The target was the UPF0102 protein KDJ68_07730 from Hyphomicrobiales, represented by a sequence that may be a single domain of it: MTRAGDMRDESRQAAEGRGRTAEWKALALLVSKGYRPLARRWRCAAGELDLVVCRSRTLAFVEVKARADPDAAQAAITPRQQRRMATAAQVWLARNPAFAGYNMRFDAVFVVPRRLPRHLPDAFRP

Its binding site combined the largely nonpolar face of a helix with an adjacent strand and a nearby loop, and was bordered by basic side chains. The starting design was a 70-residue minibinder with two helices: EEEEEEETEEELMKEFAEFIAKNGPSFLKILEEQMKEAKKSGDKEEYKILRNFYKLVKKFMEIYKKRKAQ

Backbone model:
């Protein structure tokens, strides 16, 4: 159930800025770990992928959890979101066949203010 | 129809580099603190990742500084 978002109209740009900053921080960590960025905020009819990166023969589809407390057990990418991410990943692969032989992985990165991001490889398996 | 244009890898890297360079000083401060903690705790893998991050930030800050000086 979506809350009444009267205050959210004027904060939409601020929320967009925070999400974009979180994505850049997540990407900085991943690049520092040797990942190559392939896409950001990639969308299709089936869903949305926050980041797509690769390293060696691993292709990782990454959910960025901005302002999430990693210890508060927002474990989770819900089963519905997992299905949407998995479907979007297949569409991405269909459009990027050079990566067809890569090992797919679904990751999360948790970003909180004033701390470096935490990367959770293999956060779920579809 | 609302057609969304995909960001190319080149465009993504350009925006990424600009973000890192622009926020460079705050990144270096946090990274220096975290590198000290990783060294003190003996976490060699964390230290290596932090050092690579530090080098990345310094590199993009130098590129940005050179472009600004022109």
């Amino acid at each position: 159930m979506t809350r009444a978002g009267d205050m959210r109209d004027e904060s939409r740009q601020a929320a967009e800025g925070r999400g974009r900053t979180a994505e850049w921080k997540a990407l900085a960590l991943l690049v520092s770990k040797g990942y190559r960025p392939l896409a950001r905020r990639w969308r299709c009819a089936a869903g949305e992928l926050d980041l797509v990166v690769c390293r060696s023969r691993t292709l990782a589809f990454v959910e960025v959890k901005a302002r999430a407390d990693p210890d508060a057990a927002q474990a989770a990418i819900t089963p519905r979101q997992q299905r949407r991410m998995a479907t979007a990943a297949q569409v991405w692969l269909a459009r990027n066949p050079a990566f067809a032989g890569y090992n797919m992985r679904f990751d999360a990165v948790f970003v909180v203010p004033r701390r470096l991001p935490r990367h959770l490889p293999d956060a779920f398996r579809p | 129809e609302e057609e969304e244009e995909e960001e190319t890898e080149e465009e993504l890297m350009k925006e990424f580099a600009e973000f890192i360079a622009k926020n460079g000083p705050s990144f270096l401060k946090i990274l220096e603190e975290q590198m000290k903690e990783a060294k003190k705790s003996g976490d060699k893998e964390e230290y290596k990742i932090l050092r690579n991050f530090y080098k990345l930030v310094k590199k993009f800050m130098e590129i940005y500084k050179k472009r600004k000086a022109q």

All structures were computed, and every effect reported here rests on a predicted assessment of the interface, not on measurement.

In the starting complex, L12, E15, F16 and F19 of the binder's first helix gathered around target W24, while I30, L31 and Q34 met target L116. The second helix laid N52, F53 and L56 against the target helix between A28 and S32. A script chose the replacements, and each variant was built on and compared with the best design so far, called the parent sequence.

With L12->Q, the parent sequence was predicted to remain the better binder. The leucine had sat between target W24 and the strand residues P37, A39 and R40, whereas the variant could not be placed reliably. A polar amide probably suited this sheltered position poorly.

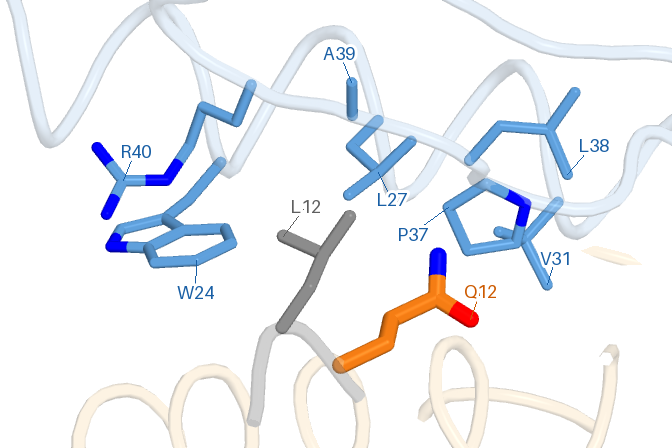
L12->Q laid onto the earlier pose, with the old side chain gray, the new one orange and target residues, including W24, P37 and R40, blue. In every panel, a dashed line is a polar contact in that particular model; a bond that most other predictions lack is treated as absent in the text.

Under I49->Y, the modelled interface became weaker. The isoleucine, on the second helix, had rested against target K33. No dependable arrangement emerged for the tyrosine variant, so the contacts could not show whether the larger ring was at fault.

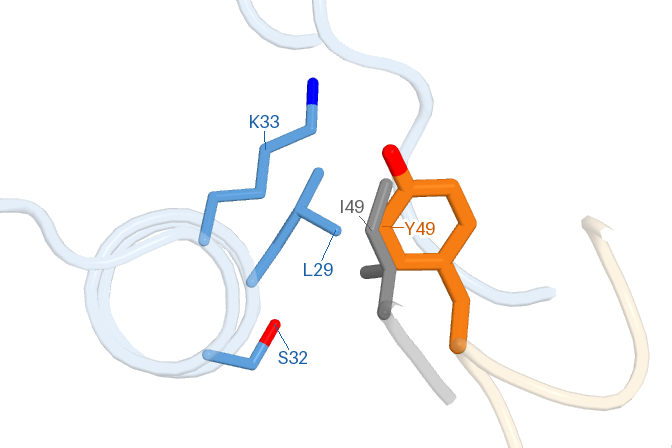
I49->Y beside target L29, S32 and K33.

For L12->F + F19->Q, predicted binding worsened. Both original residues had touched target W24, with F19 also reaching T21, and the variant's position was uncertain. Added bulk at position 12 or the loss of a ring at position 19 could each have disturbed the packing around the tryptophan.

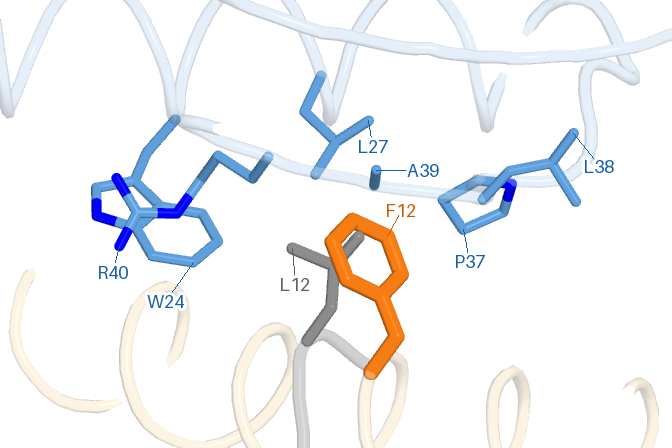
L12->F among target W24, L27 and P37 to R40.

The replacement F53->R left the parent sequence as the better predicted binder. The phenylalanine had covered target A28, L29 and S32, and the arginine variant had no well-defined placement. A charged group was presumably costly to bury against this uncharged stretch of helix.

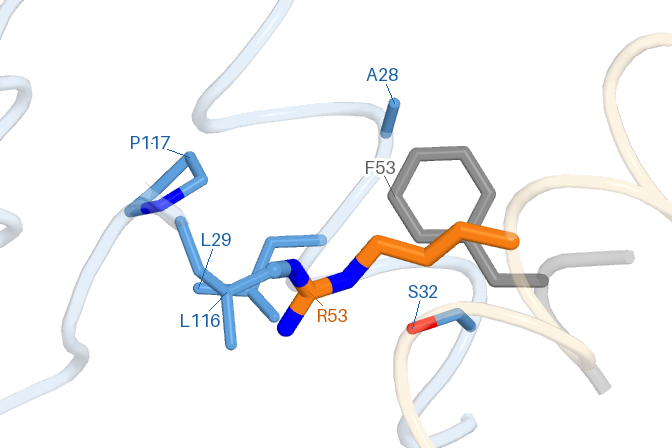
F53->R near target A28, L29, S32 and L116.

Under E9->P, the predicted interface grew stronger, and the variant became the parent sequence. The glutamate had formed a salt bridge with target R36, while the proline only grazed target P37 and L38. These contacts did not explain the gain, although proline is often well accommodated at the start of a helix and may have steadied the backbone there.

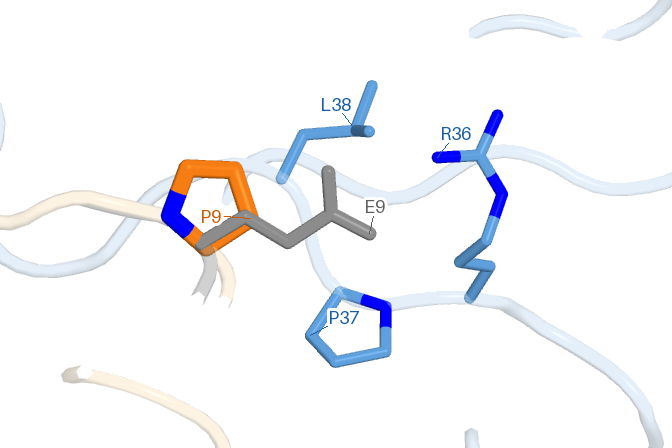
E9->P beside target R36, P37 and L38.

With E37->R in the binder, predicted binding held about steady, and the parent sequence was retained. Neither side chain made a lasting contact with the target, which probably explained why the charge reversal was tolerated. Elsewhere, binder F53 lost contact with target S32 at no evident cost.

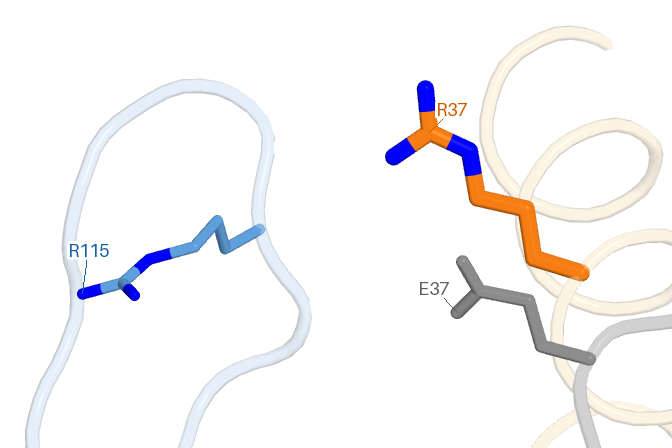
E37->R with target R115.

A variant carrying E7->D was predicted to bind less well than the parent sequence. The glutamate, in the binder's N-terminal loop, had formed a salt bridge with target R40. Aspartate keeps the charge but is one methylene shorter, so reach may have mattered, though the variant's placement was too uncertain to confirm this.

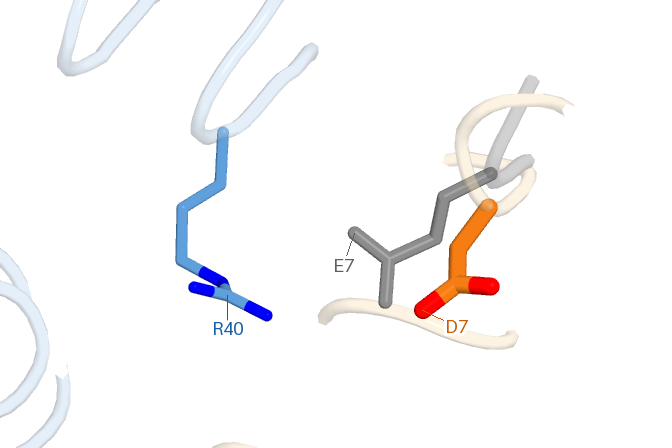
E7->D with target R40.

Under L12->E + F27->Y, the modelled interface became much weaker. Binder L12 had lain between target W24 and the strand, and binder F27 against target K25, but the variant found no reliable position. Burying a carboxylate at position 12 was a plausible cause, although the tyrosine's share could not be separated.

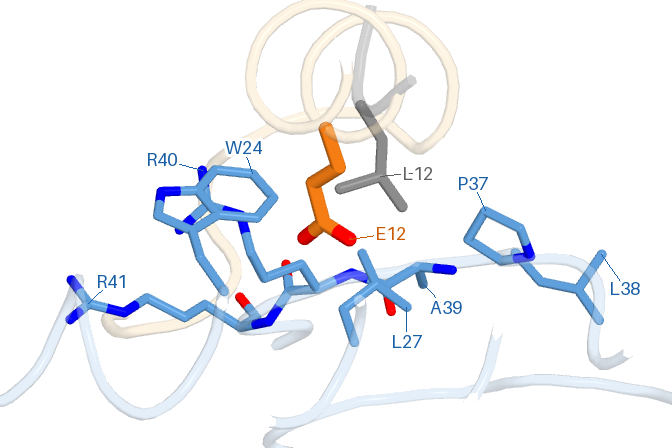
L12->E laid onto the earlier pose, among target W24, L27 and P37 to R41.

For I30->E + L50->A, predicted binding improved greatly, and both replacements were carried forward. Position 30 exchanged a nonpolar contact with target L116 for a salt bridge with target K25. On the second helix, A50 settled against L116, which the larger leucine had only brushed.

The surroundings shifted as well. Binder Q34 gained contact with target R115, binder E46 with target L116, and binder L56 with target A28, while binder I49 and F53 parted from target K33 and S32, respectively. A new charge pair and a closer fit around the target loop may both have contributed, but neither replacement was tested alone.

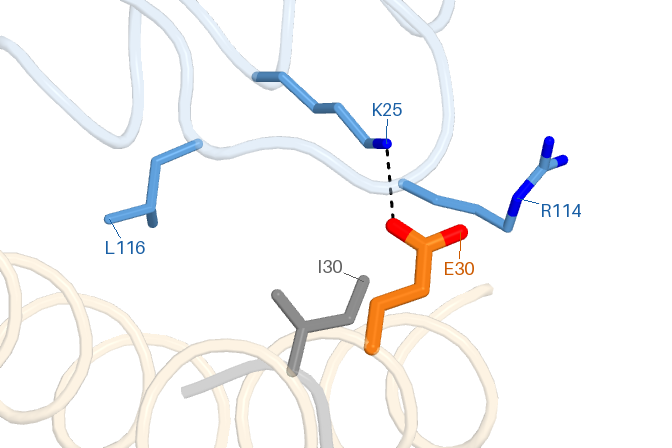
I30->E near target K25, R114 and L116.

After P9->E + F27->Y + Q34->D, the parent sequence remained by far the better predicted binder. E9 recovered its salt bridge with target R36, and Y27 still lay against target K25. Binder Q34 had hydrogen-bonded to the backbone of target R114 and L116 and leaned on R115 and L116, whereas D34 kept only the packing against L116. The shorter aspartate, whose side chain cannot donate a hydrogen bond, probably fitted this loop poorly, but the variant also undid the favorable proline.

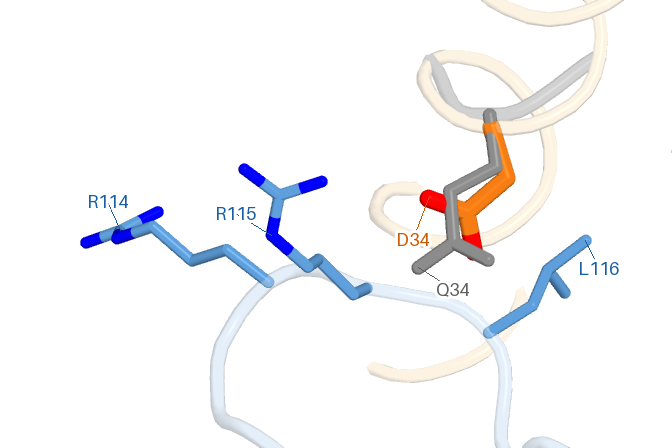
Q34->D beside target R114, R115 and L116.

Under E5->G + F53->V + L56->V, the computed interface became stronger, and all three replacements entered the parent sequence. Position 5 had no persistent target contact before or after. Position 53 moved from target A28 and P117 to L29, and position 56 from target A28 and V31 to V31 and S32. Compact nonpolar side chains may have seated the second helix better, although an effect of the glycine on the binder's loop could not be excluded.

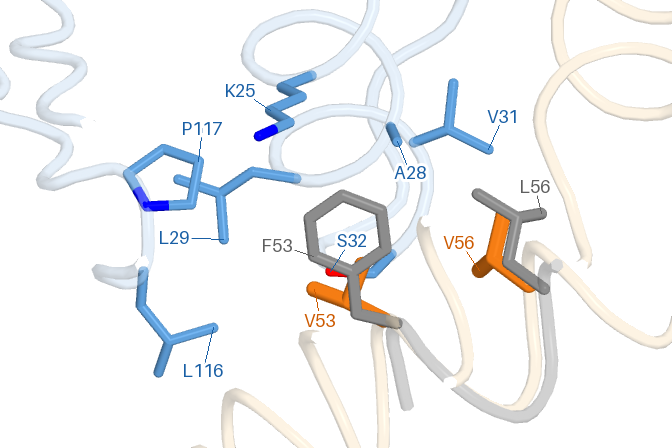
F53->V + L56->V facing target A28, L29, V31, S32 and P117.

With L12->Q + N52->S in the binder, predicted binding worsened sharply. Q12 lost the leucine's contacts with target W24 and P37 and only skimmed L38, A39 and R40. Position 52 remained marginally in touch with target S32, and binder V53 gained target A28. The lost packing pointed to position 12, without ruling out a contribution from the serine.

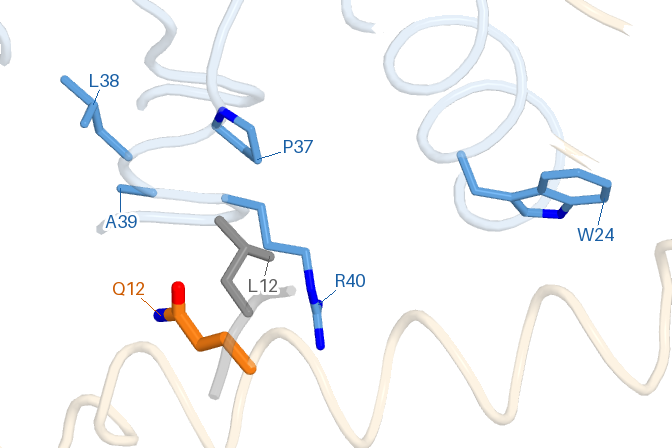
L12->Q among target W24 and P37 to R40.

The E33->A variant roughly matched the parent sequence as a predicted binder and was not kept. Neither glutamate nor alanine at this first-helix position engaged the target consistently, so there was apparently little to gain or lose.

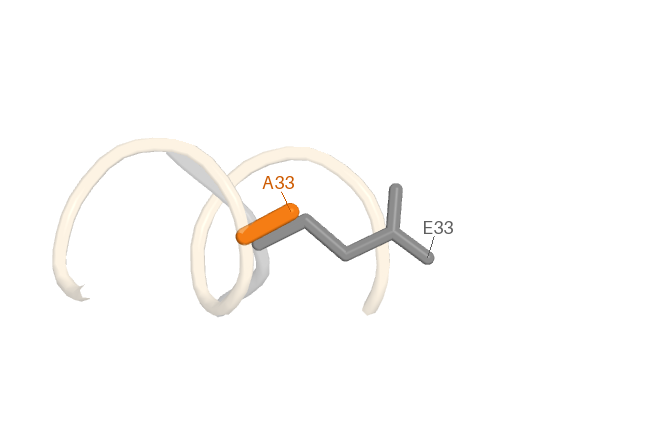
E33->A, with no target residue near enough to be drawn.

Under F27->L + Q34->M, the modelled interface became neither clearly stronger nor weaker, and the parent sequence stood. Binder L27 touched target K25 more lightly than the phenylalanine had, while M34 preserved the packing against target R115 and L116. Methionine resembles glutamine in length, which suggested that reach mattered at position 34, although opposing effects of the two replacements might have cancelled.

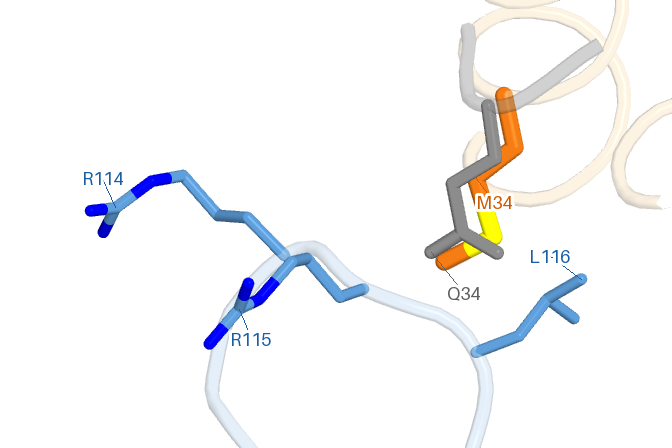
Q34->M beside target R114, R115 and L116.

For L28->K in the binder, predicted binding was essentially unchanged, and the replacement was set aside. This first-helix position had no regular partner on the target with either side chain. A new contact between binder V53 and target A28 brought no evident benefit.

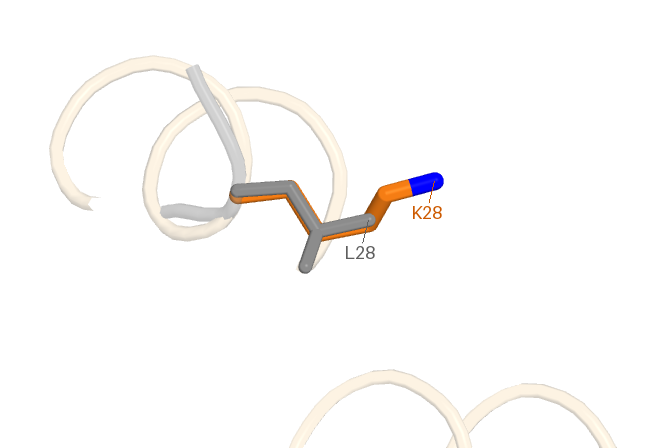
L28->K, with no target residue within drawing distance.

With L12->Y, the parent sequence was expected to be the better binder. The tyrosine retained the leucine's contacts with target W24 and P37 to R40, and also reached target L27. The contacts alone therefore did not explain the decline, but a bulky ring with a polar hydroxyl may have fitted the space less comfortably than leucine.

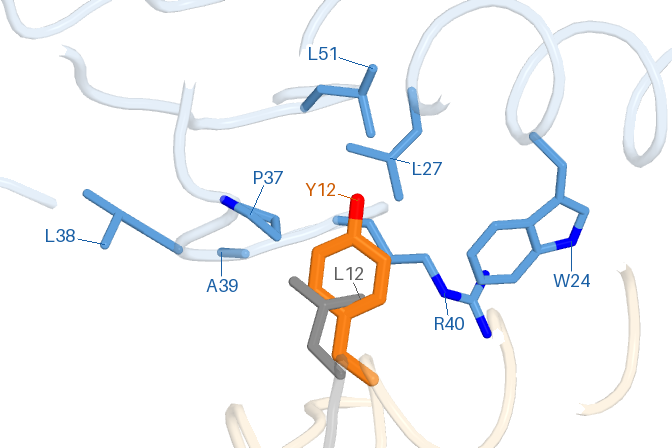
L12->Y among target W24, L27, P37 to R40 and L51.

Under L12->Q, now made alone in the current parent sequence, the predicted interface became weaker. Of the leucine's contacts with target W24 and the strand, only a faint one with R40 remained. Binder M13 also lost target P37 and binder F16 lost target A28, although binder V53 gained A28. The leucine thus appeared to help seat its neighbors as well as fill its own site.

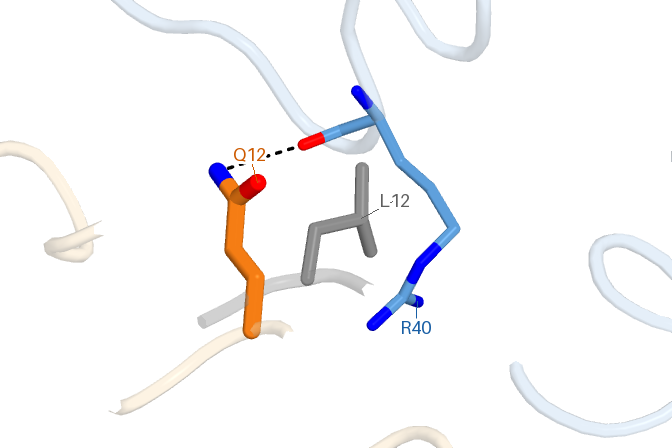
L12->Q with target R40, the old binder laid onto the new pose.

For P9->L + F27->S, predicted binding worsened greatly. Position 9 stayed at the fringe, its slight contacts shifting from target P37 and L38 to R36 and P37. Serine did not maintain the phenylalanine's contact with target K25. Binder E6 also lost its hydrogen bond to target W42, while binder V56 gained target A28. Either a loosened start to the helix or the missing nonpolar bulk at position 27 could have been responsible.

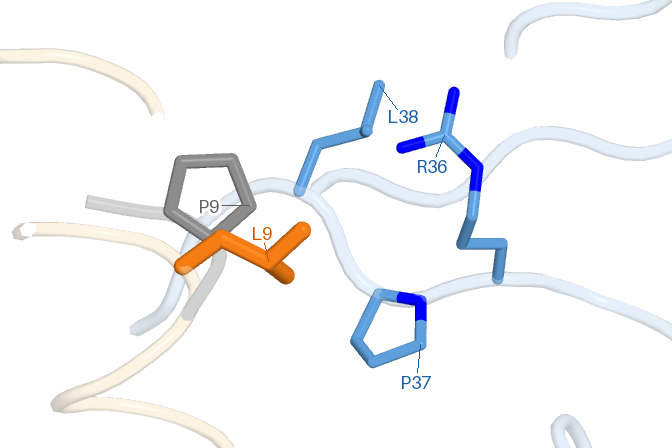
P9->L beside target R36, P37 and L38.

With I20->M, the parent sequence was outperformed in predicted binding, and the replacement was kept. The isoleucine had made only glancing contact with target A28, whereas the methionine lay against target W24. Its longer, flexible side chain probably extended the nonpolar enclosure that the first helix formed around the indole ring.

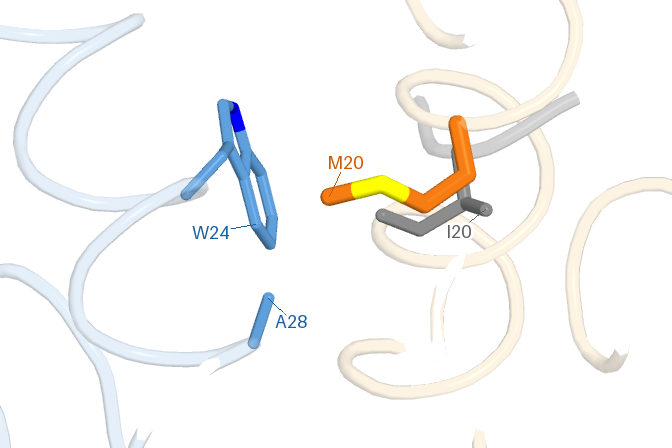
I20->M with target W24 and A28.

This variant was the best design overall. It carried E5->G + E9->P + I20->M + I30->E + L50->A + F53->V + L56->V, had a confidently modelled interface and was predicted to bind far better than the starting design.

Its sequence was: EEEEGEETPEELMKEFAEFMAKNGPSFLKELEEQMKEAKKSGDKEEYKIARNVYKVVKKFMEIYKKRKAQ

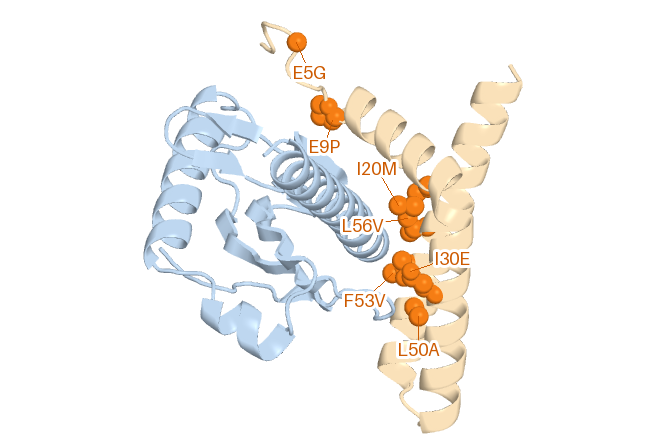
The whole final complex, with the target pale blue, the binder pale orange and the side chains that differ from the start as orange spheres.

Taken together, the predictions favored a binder that surrounded target W24 with nonpolar side chains, here L12, F16, F19 and M20. The clearest preference was for leucine at position 12, between the tryptophan and the target strand. Glutamine and tyrosine each fared worse alone, as did phenylalanine and glutamate in combinations. Methionine at position 20 and proline at position 9 were each favored in isolation.

Around this core, the favored design paired acidic residues with the basic rim, binder E15 with target R40 and binder E30 with target K25, while binder E6 hydrogen-bonded to target W42. Glutamate was preferred to aspartate at position 7, but the salt bridge to target R36 was dispensable. Position 27 accommodated phenylalanine, or leucine when position 34 was methionine, and a long, uncharged residue at position 34 suited the target loop at R114 to L116. On the second helix, the predictions favored small nonpolar residues, A50 against target L116 and V53 and V56 along target A28 to S32, although these arrived only in combined replacements.

The predictions argued against polar or aromatic residues at binder position 12, arginine at 53 and tyrosine at 49. Less certainly, because other replacements accompanied them, they also argued against serine or tyrosine at 27, aspartate at 34 and leucine at 9. The replacements tried at binder positions 28, 33 and 37, outside the contact surface, made little difference to predicted binding.